Interviewer: A cysteine at the end of a helix marks this site on our target, a homeodomain-like domain-containing protein from Bacillales.

The target sequence is: MPWKQAATVILSDRQRKILESFKKGTHTPLHFIERSTIILMAADGITNKQIARETGLDRNKVKLWRIRWDKASAETAKVEAERPNALKAHIQSVLSDEQRSGAPATFTPEQVAHIIAIACQSPKEHGVPMSHWTPSELARQAVKQGIVESISPRQVGRFLKRCGLEASSQPVLAQSEHREP

The starting minibinder is: SEEERIKEIISILSFLIDRTKKNIERTKNNKKLSKKEKKKEVKKLQSRLAFLKFLRNEFKERLEDVQSQ

Backbone model:
């Protein structure tokens, strides 16, 4: 089962020109510019850390868009070879996913799982002098650690409830350490 | 390291998955619950299980990507 290395972004000349044209568009939405910039910098070999620093974006958002680009790369190459006049629209579709106007904040599975992992650990392990997590403290930690750009305590509570973690008076849980009922 | 962090998250999700499976069995065997209450609680736990498995699968794919570098 061969795996493609996901760390390197390789762009054809045509793909690069299209991404650069998005950055120069008069009415290009900001998030579309940001995503195009991420891919272009990644193709130049720039690390996620440095991309995040230069764009002001969260490292996890940078990682998300590199992964989404890589997962689409086979289809992008197919479109370029078979339907080159559709390449621009295809790239727009890859970069436009899940960012509709008026939509609630969207969190990747990685972001959600990382928040849940913190919730299963003690606050002291994260430098928080508390005996148990609250959704407010988890939200602050998720932002502080760069997992998300922003998140409300209510949304954290939704994730906790969905995963079977009590949100409002949760004791410090050693759920990853063989806790017994 | 990023790989160790991913493995830790997978471990935590696996623990939560196992706990949820055990809770489903407890609910099915709980003689104090009505048939309707059992069905409702099992459905909720099954939805939770599916969500946790989805999260873990995303991280397993991420781990494979990191290990193939």
């Amino acid at each position: 089962m061969p795996w493609k290395q996901a760390a390197t972004v390789i762009l054809s000349d045509r793909q690069r020109k299209i991404l650069e044209s998005f950055k120069k568009g008069t009415h290009t939405p900001l998030h579309f510019i940001e995503r195009s910039t991420i891919i272009l910098m990644a193709a130049d070999g720039i690390t996620n850390k440095q991309i995040a620093r230069e764009t002001g974006l969260d490292r996890n958002k940078v990682k998300l868009w590199r992964i989404r680009w890589d997962k689409a790369s086979a289809e992008t190459a197919k479109v370029e070879a078979e339907r080159p006049n559709a390449l621009k629209a295809h790239i727009q579709s890859v970069l436009s996913d899940e960012q509709r106007s008026g939509a609630p904040a969207t969190f990747t599975p990685e972001q959600v799982a990382h928040i849940i992992a913190i919730a299963c650990q003690s606050p002291k392990e994260h430098g928080v002098p508390m005996s148990h997590w609250t959704p407010s403290e988890l939200a602050r930690q998720a932002v502080k650690q760069g997992i998300v750009e922003s998140i409300s305590p209510r949304q954290v509570g939704r994730f906790l409830k969905r995963c079977g973690l009590e949100a409002s008076s949760q004791p410090v849980l050693a759920q990853s350490e063989h806790r017994e009922p | 390291s990023e790989e160790e962090r991913i493995k830790e998250i997978i471990s935590i999700l696996s623990f939560l998955i196992d706990r949820t499976k055990k809770n489903i069995e407890r609910t099915k065997n709980n003689k104090k619950l009505s048939k309707k209450e059992k069905k409702k609680e099992v459905k909720k736990l099954q939805s939770r299980l599916a969500f946790l498995k989805f999260l873990r699968n995303e991280f397993k794919e991420r781990l494979e990507d990191v290990q193939s570098q």

What are the comparisons based on?

Designer: Both the structures and the effects on binding are computed, not measured. At the start, the binder's second helix lies across the target's Cys163 and Pro109, while its first covers the target's Ala117. Each round modifies the best design so far, the incumbent.

Interviewer: We begin with I9E and F15H. Binder Ile9 rests on target His114 and Ala117, and binder Phe15 on target Ser176 and His178. Is predicted binding up, down or flat?

Designer: Flat, so neither is kept. In a shifted pose, Glu9 hydrogen-bonds to target His114 and His15 to target Ser176, but binder Arg48 loses its hydrogen bonds to the target backbone. The gains and losses may cancel.

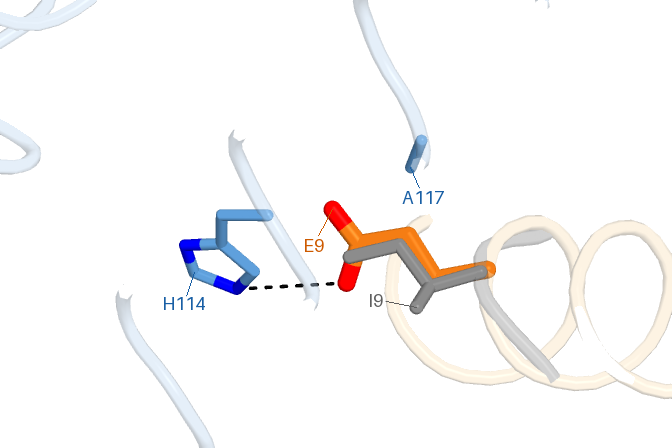
I9E beside target His114 and Ala117, with the old side chain gray, the new one orange and target residues blue. Here and below, any dashes link polar atoms that lie close in one sampled model; some don't hold up in repeat predictions, and the text doesn't count them.

Interviewer: Binder Leu16 grazes target Ile116, Cys120 and Leu165, while binder Leu55 sits against target Pro109 and Val112. Is L16M with L55V harmful or helpful?

Designer: Harmful, the prediction suggests, and no reliable pose emerges. Valine may be too short to fill leucine's place, though either replacement could be responsible.

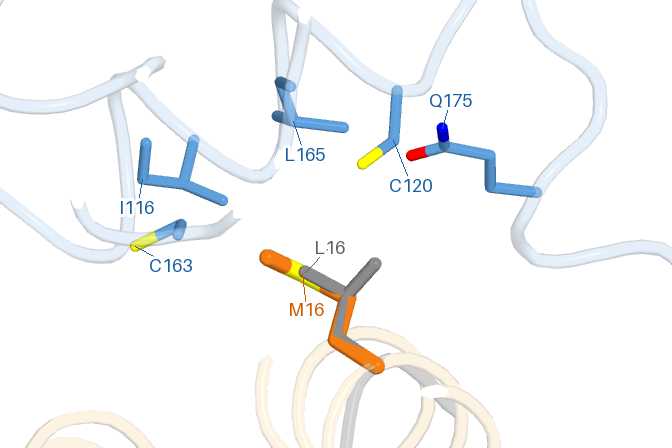
L16M near target Ile116, Cys120 and Leu165.

Interviewer: Next are F15S and R48Y. Binder Phe15 touches target Ser176 and His178. Binder Arg48 hydrogen-bonds to the backbone of target Lys161 and Arg162 and lies along Cys163 and Gly164. Which way does binding move?

Designer: Downward in the model, with the binder's placement uncertain. Losing the arginine's bonds or the phenylalanine's packing could explain it.

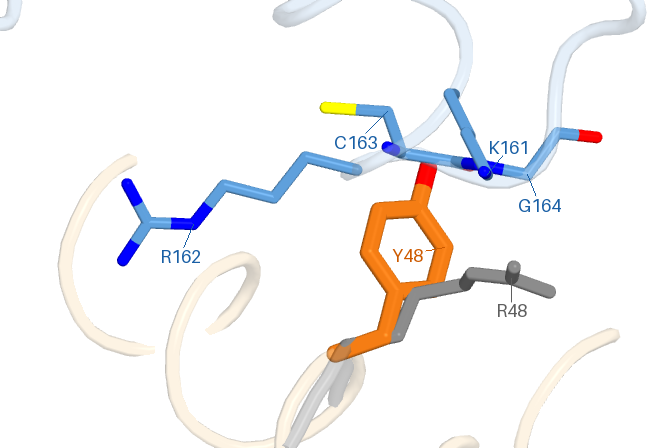
R48Y beside target Lys161, Arg162, Cys163 and Gly164.

Interviewer: E2D and L55Y change binder Glu2, which has no lasting contact, and Leu55, on target Pro109 and Val112. Up, down or flat?

Designer: Down, as predicted, without a dependable pose. I suspect tyrosine fits poorly in leucine's space, but its effect isn't isolated.

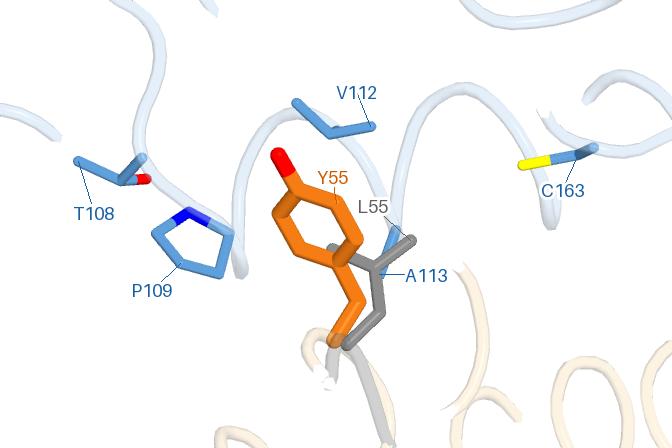
L55Y near target Pro109, Val112 and Ala113.

Interviewer: E2R replaces that same free glutamate, and I9L changes the binder residue on target His114 and Ala117. Harmful or helpful?

Designer: Neither, by the prediction, so the starting design stays. The pose shifts, Leu9 touches target His114, and Arg2 finds no regular partner. Position 9 seems tolerant.

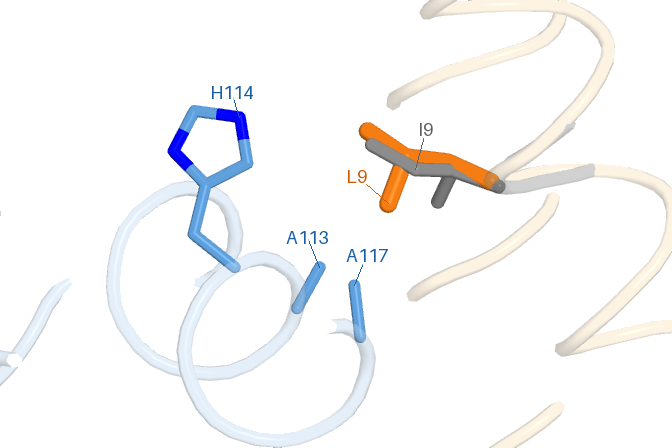
I9L beside target Ala113, His114 and Ala117.

Interviewer: Binder Arg19 hydrogen-bonds to the backbone of target Gly164, and binder Phe51 nestles against target Val112, Arg162 and Cys163. Where do R19E and F51L push binding?

Designer: Downward, with no convincing modelled pose. Glutamate cannot donate arginine's hydrogen bond, and leucine covers less surface than phenylalanine. Either loss might matter.

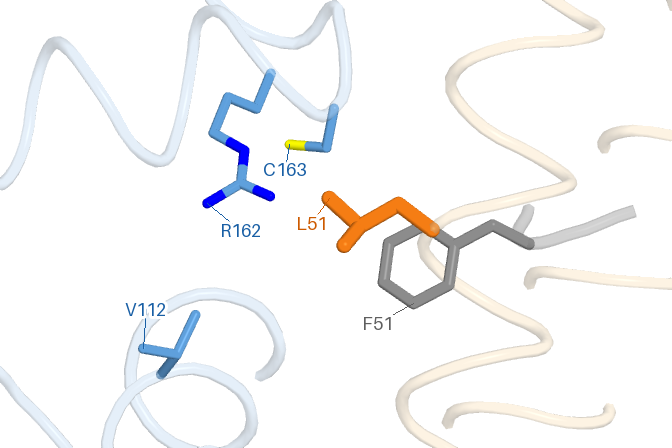
F51L among target Val112, Arg162 and Cys163.

Interviewer: Now R48N and A50G. Binder Arg48 holds the target stretch from Lys161 to Gly164, while binder Ala50 makes no sustained contact. Up, down or flat?

Designer: Up, the model says, and both enter the incumbent. The binder repositions, with Asn48 against target Arg162 and Gly50 still free. Removing a positive charge near target Lys161 and Arg162 may help, but the earlier tyrosine variant removed it too and lost. Size, or the glycine, could also count.

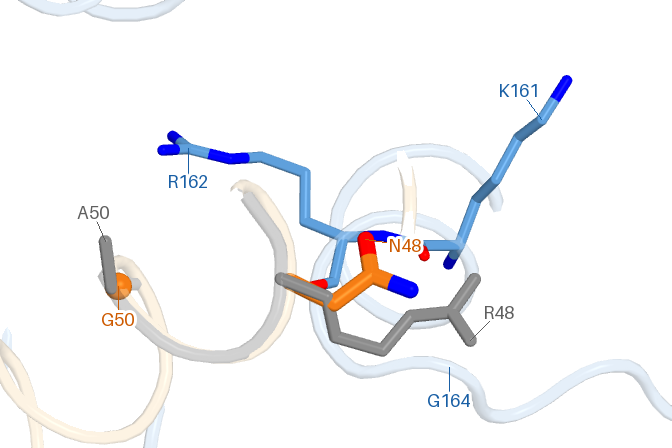
R48N and A50G with target Lys161, Arg162 and Gly164.

Interviewer: Binder Gln46 has no stable partner, and Leu55 still covers target Pro109 and Val112. Is Q46I with L55K harmful or helpful?

Designer: Very harmful, in the prediction, and the pose becomes unreliable. A charge on that nonpolar patch is probably costly.

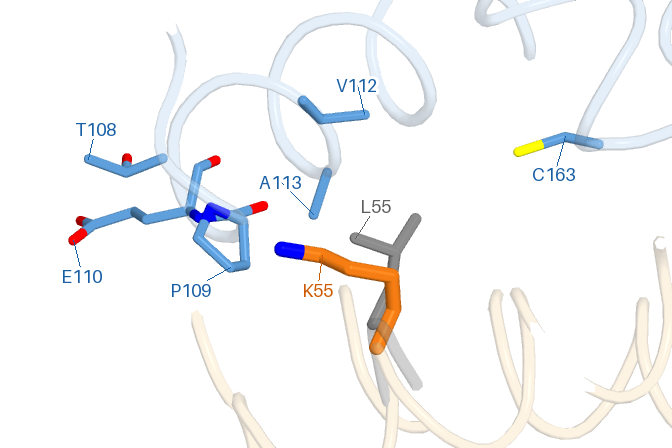
L55K near target Pro109, Glu110 and Val112.

Interviewer: S11A changes a binder serine without lasting contacts, and L55F puts a ring on that same patch. In which direction does binding go?

Designer: Sharply downward, as computed, again without a trustworthy pose. Phenylalanine is nonpolar, so shape may matter at position 55 as well.

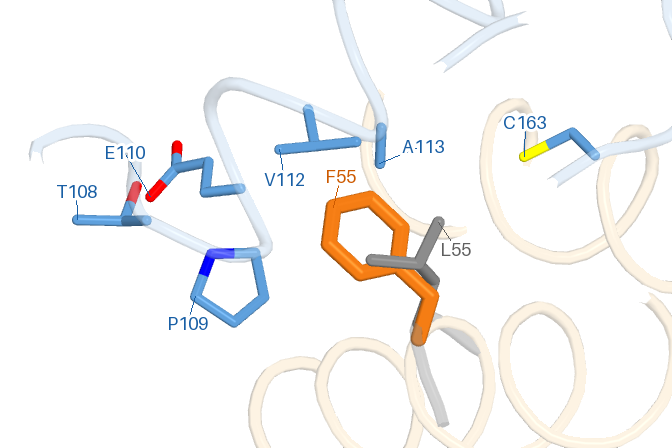
L55F near target Pro109, Val112 and Ala113.

Interviewer: Binder Ile9 now touches target His114, and binder Glu58 leans on target Pro109. With I9Y and E58Y, is it up, down or flat?

Designer: Far up in the prediction, and both are carried forward. Tyr9 spans target Ala113, His114 and Ala117. Tyr58 covers target Pro109 and Glu110 and hydrogen-bonds to the latter. As the pose shifts, binder Asn48 bonds to the backbone of target Lys161, though some packing is lost elsewhere. The rings' broad surfaces plausibly help, but neither can take sole credit.

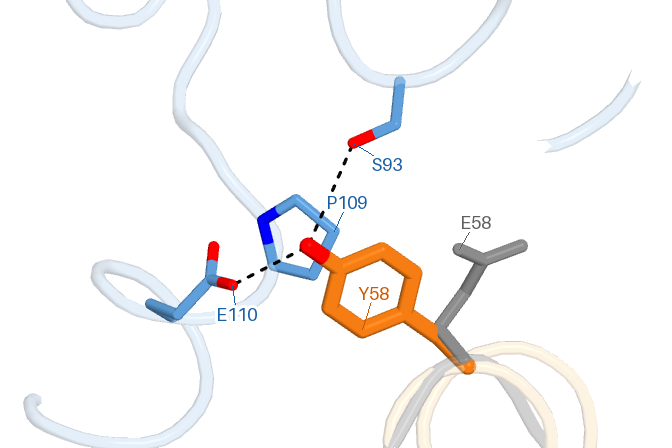
E58Y with target Ser93, Pro109 and Glu110.

Interviewer: Binder Ile12 sits on target Ala117, and binder Asn48 has that backbone bond and touches target Arg162. Are I12W and N48D harmful or helpful?

Designer: Severely harmful, the model suggests. Trp12 reaches target Cys120 and Asp48 forms a salt bridge with target Arg162, but the pose moves, the backbone bond disappears, and binder Phe51 leaves target Cys163. Aspartate's side chain cannot donate that bond, and tryptophan may be too bulky.

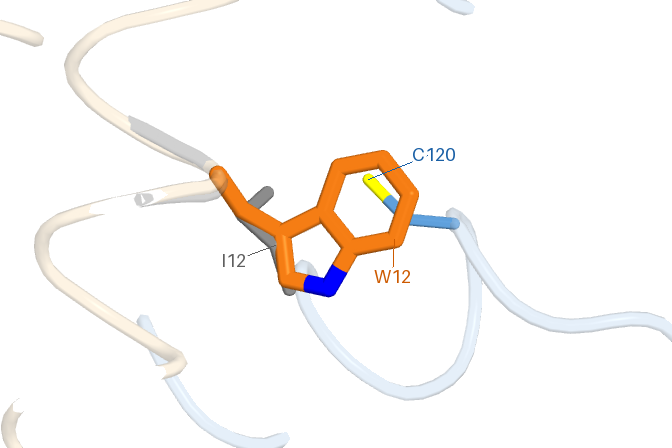
I12W beside target Cys120.

Interviewer: N48H changes the same asparagine, and L55F the binder leucine on target Pro109. Where do they push binding?

Designer: Downward, as modelled. His48 preserves the asparagine's contacts, Phe55 touches target Pro109 and Val112, and binder Glu61 pairs with target Lys88 in a shifted pose. These contacts don't explain the decline.

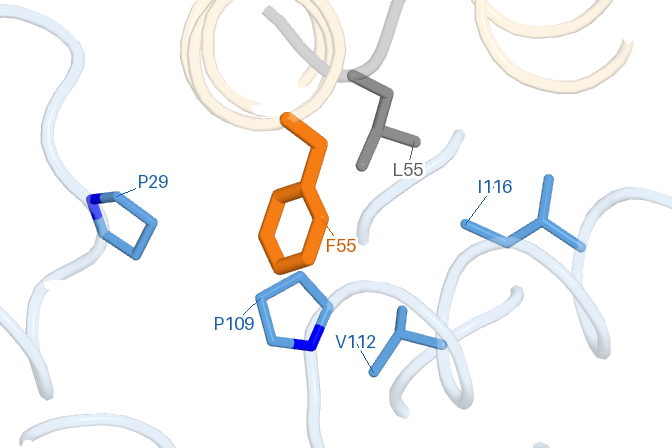
L55F among target Pro29, Pro109, Val112 and Ile116.

Interviewer: Take E2R with L52N. Binder Glu2 remains unengaged, and binder Leu52 rests on target Cys163. Up, down or flat?

Designer: Predicted binding is far up, and both join the incumbent. Asn52 stays against target Cys163 and hydrogen-bonds to its backbone. Arg2 forms a salt bridge with target Glu110, which binder Arg62 gives up. In the new pose, binder Ser47 also bonds to the backbone of target Gly56. Since E2R was in a flat round earlier, the asparagine is a tempting explanation, but Arg2 had no partner then.

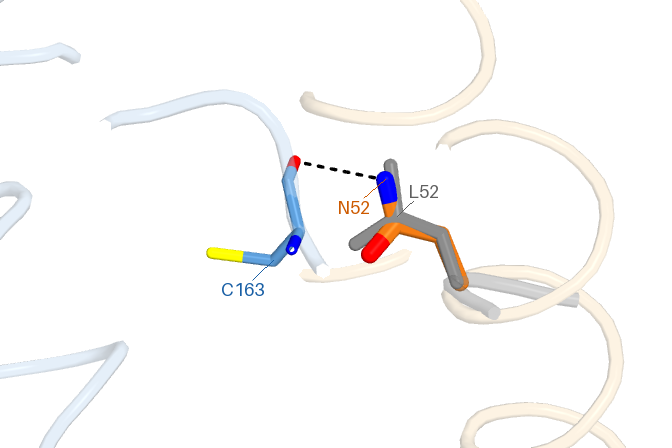
L52N beside target Cys163.

Interviewer: Binder Phe15 now lacks a regular contact, while binder Leu16 meets target Cys120 and Leu165. Are F15W and L16W harmful or helpful?

Designer: Harmful, by the prediction. Trp15 only brushes target Cys120. Trp16 bonds to the backbone of target Cys163 and lies on Gly164 and Leu165, but binder Arg19 loses its bond to target Gly164. The larger ring may crowd it out.

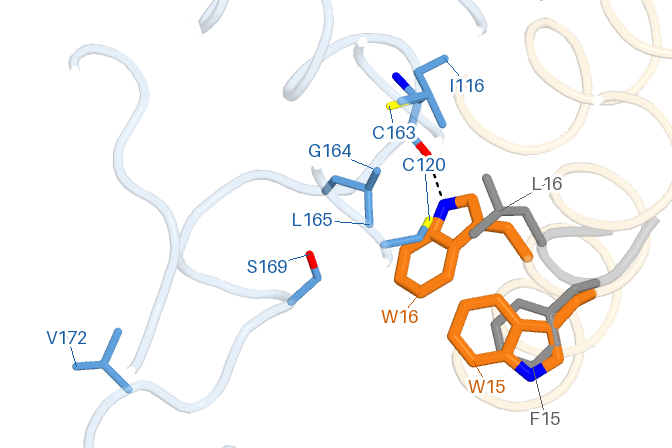
L16W and F15W near target Cys120, Cys163, Gly164 and Leu165.

Interviewer: I12V trims the binder residue on target Ala117, and E41K reverses a charge with no consistent partner. Which way does binding go?

Designer: Nowhere; the prediction stays put, and so does the incumbent. Val12 still reaches target Ala117 and Lys41 stays free, which probably explains the tie.

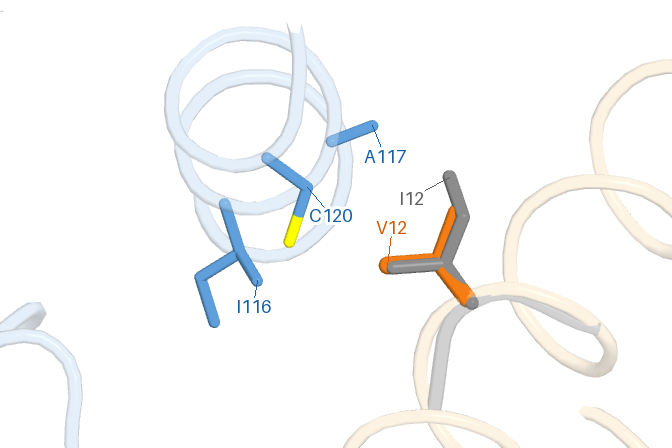
I12V near target Ile116, Ala117 and Cys120.

Interviewer: Binder Phe54 now lies against target Glu34, Thr37 and Thr55, and binder Leu55 against target Pro109. For F54H with L55D, up, down or flat?

Designer: Far down in the model. His54 loses its hold, Asp55 merely skims target Pro109, and the shifted binder gives up contacts with target Cys120 and Lys24. Polar replacements here probably sacrifice useful nonpolar packing.

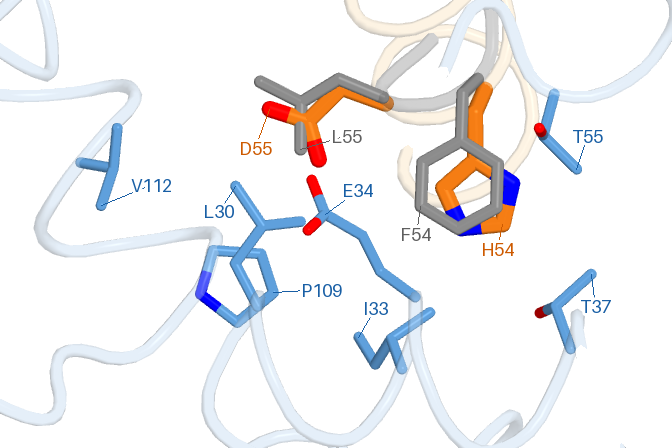
F54H and L55D with target Glu34, Thr37, Thr55 and Pro109.

Interviewer: Binder Tyr9 covers target Glu110, Ala113 and His114, with binder Ile12 on target Ala117. Is Y9L with I12V harmful or helpful?

Designer: Neither, as computed, so they aren't kept. Leu9 retains target Ala113 and His114, Val12 retains target Ala117, and binder Arg5 gains contact with target His114. The ring at position 9 seems dispensable, hinting that Tyr58 mattered more in their shared round.

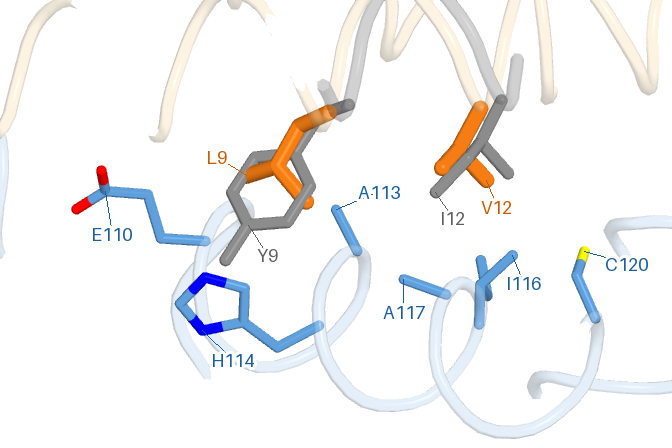
Y9L and I12V near target Glu110, Ala113, His114 and Ala117.

Interviewer: I12V now comes with R62K. Binder Ile12 touches target Ala117, and binder Arg62 target Lys24. Where does this push binding?

Designer: Nowhere in the prediction, and the incumbent stands. Val12 adds target Cys120, Lys62 bonds to the backbone of target Lys24, and binder Phe15 meets target Leu173. Extra contacts need not bring a gain.

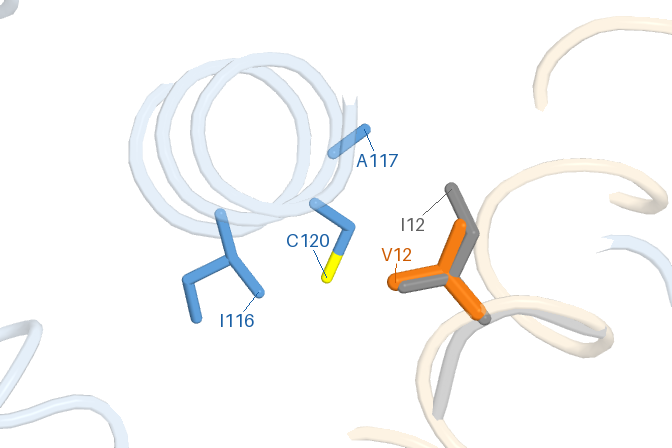
I12V beside target Ile116, Ala117 and Cys120.

Interviewer: Which design is best overall?

Designer: The one carrying E2R, I9Y, R48N, A50G, L52N and E58Y. It is predicted to bind far better than the start, with a confidently modelled interface.

Its sequence is: SREERIKEYISILSFLIDRTKKNIERTKNNKKLSKKEKKKEVKKLQSNLGFNKFLRNYFKERLEDVQSQ

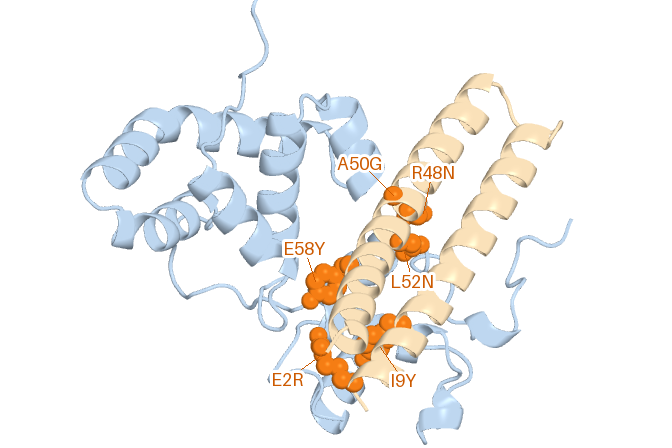
The final complex, with the target pale blue, the binder pale orange and side chains that differ from the start as orange spheres.

Interviewer: So what does this target want from a binder?

Designer: Around target Cys163, the predictions favor hydrogen-bond donors that meet the backbone from Lys161 to Gly164: the binder's compact Asn48 and Asn52, plus its Arg19. Binder Phe51 and Leu16 supply nonpolar packing alongside.

At target Pro109, they favor binder Leu55 with the aromatic Tyr58 and Phe59. Tyr58 ends up also touching target Ile33 and bonding to the backbone of target Gly25, while binder Phe54 covers target Glu34, Thr37 and Thr55. Binder Arg2 complements target Glu110. Binder position 9 accepts tyrosine or leucine, and position 12 isoleucine or valine.

The predictions argue against tryptophan at binder positions 12 and 16, acidic residues at 19 and 48, and above all replacing Leu55. Those replacements always came paired with another, so the blame is inferred, but every variant that changed Leu55 fared worse, whether the newcomer was smaller, aromatic or charged.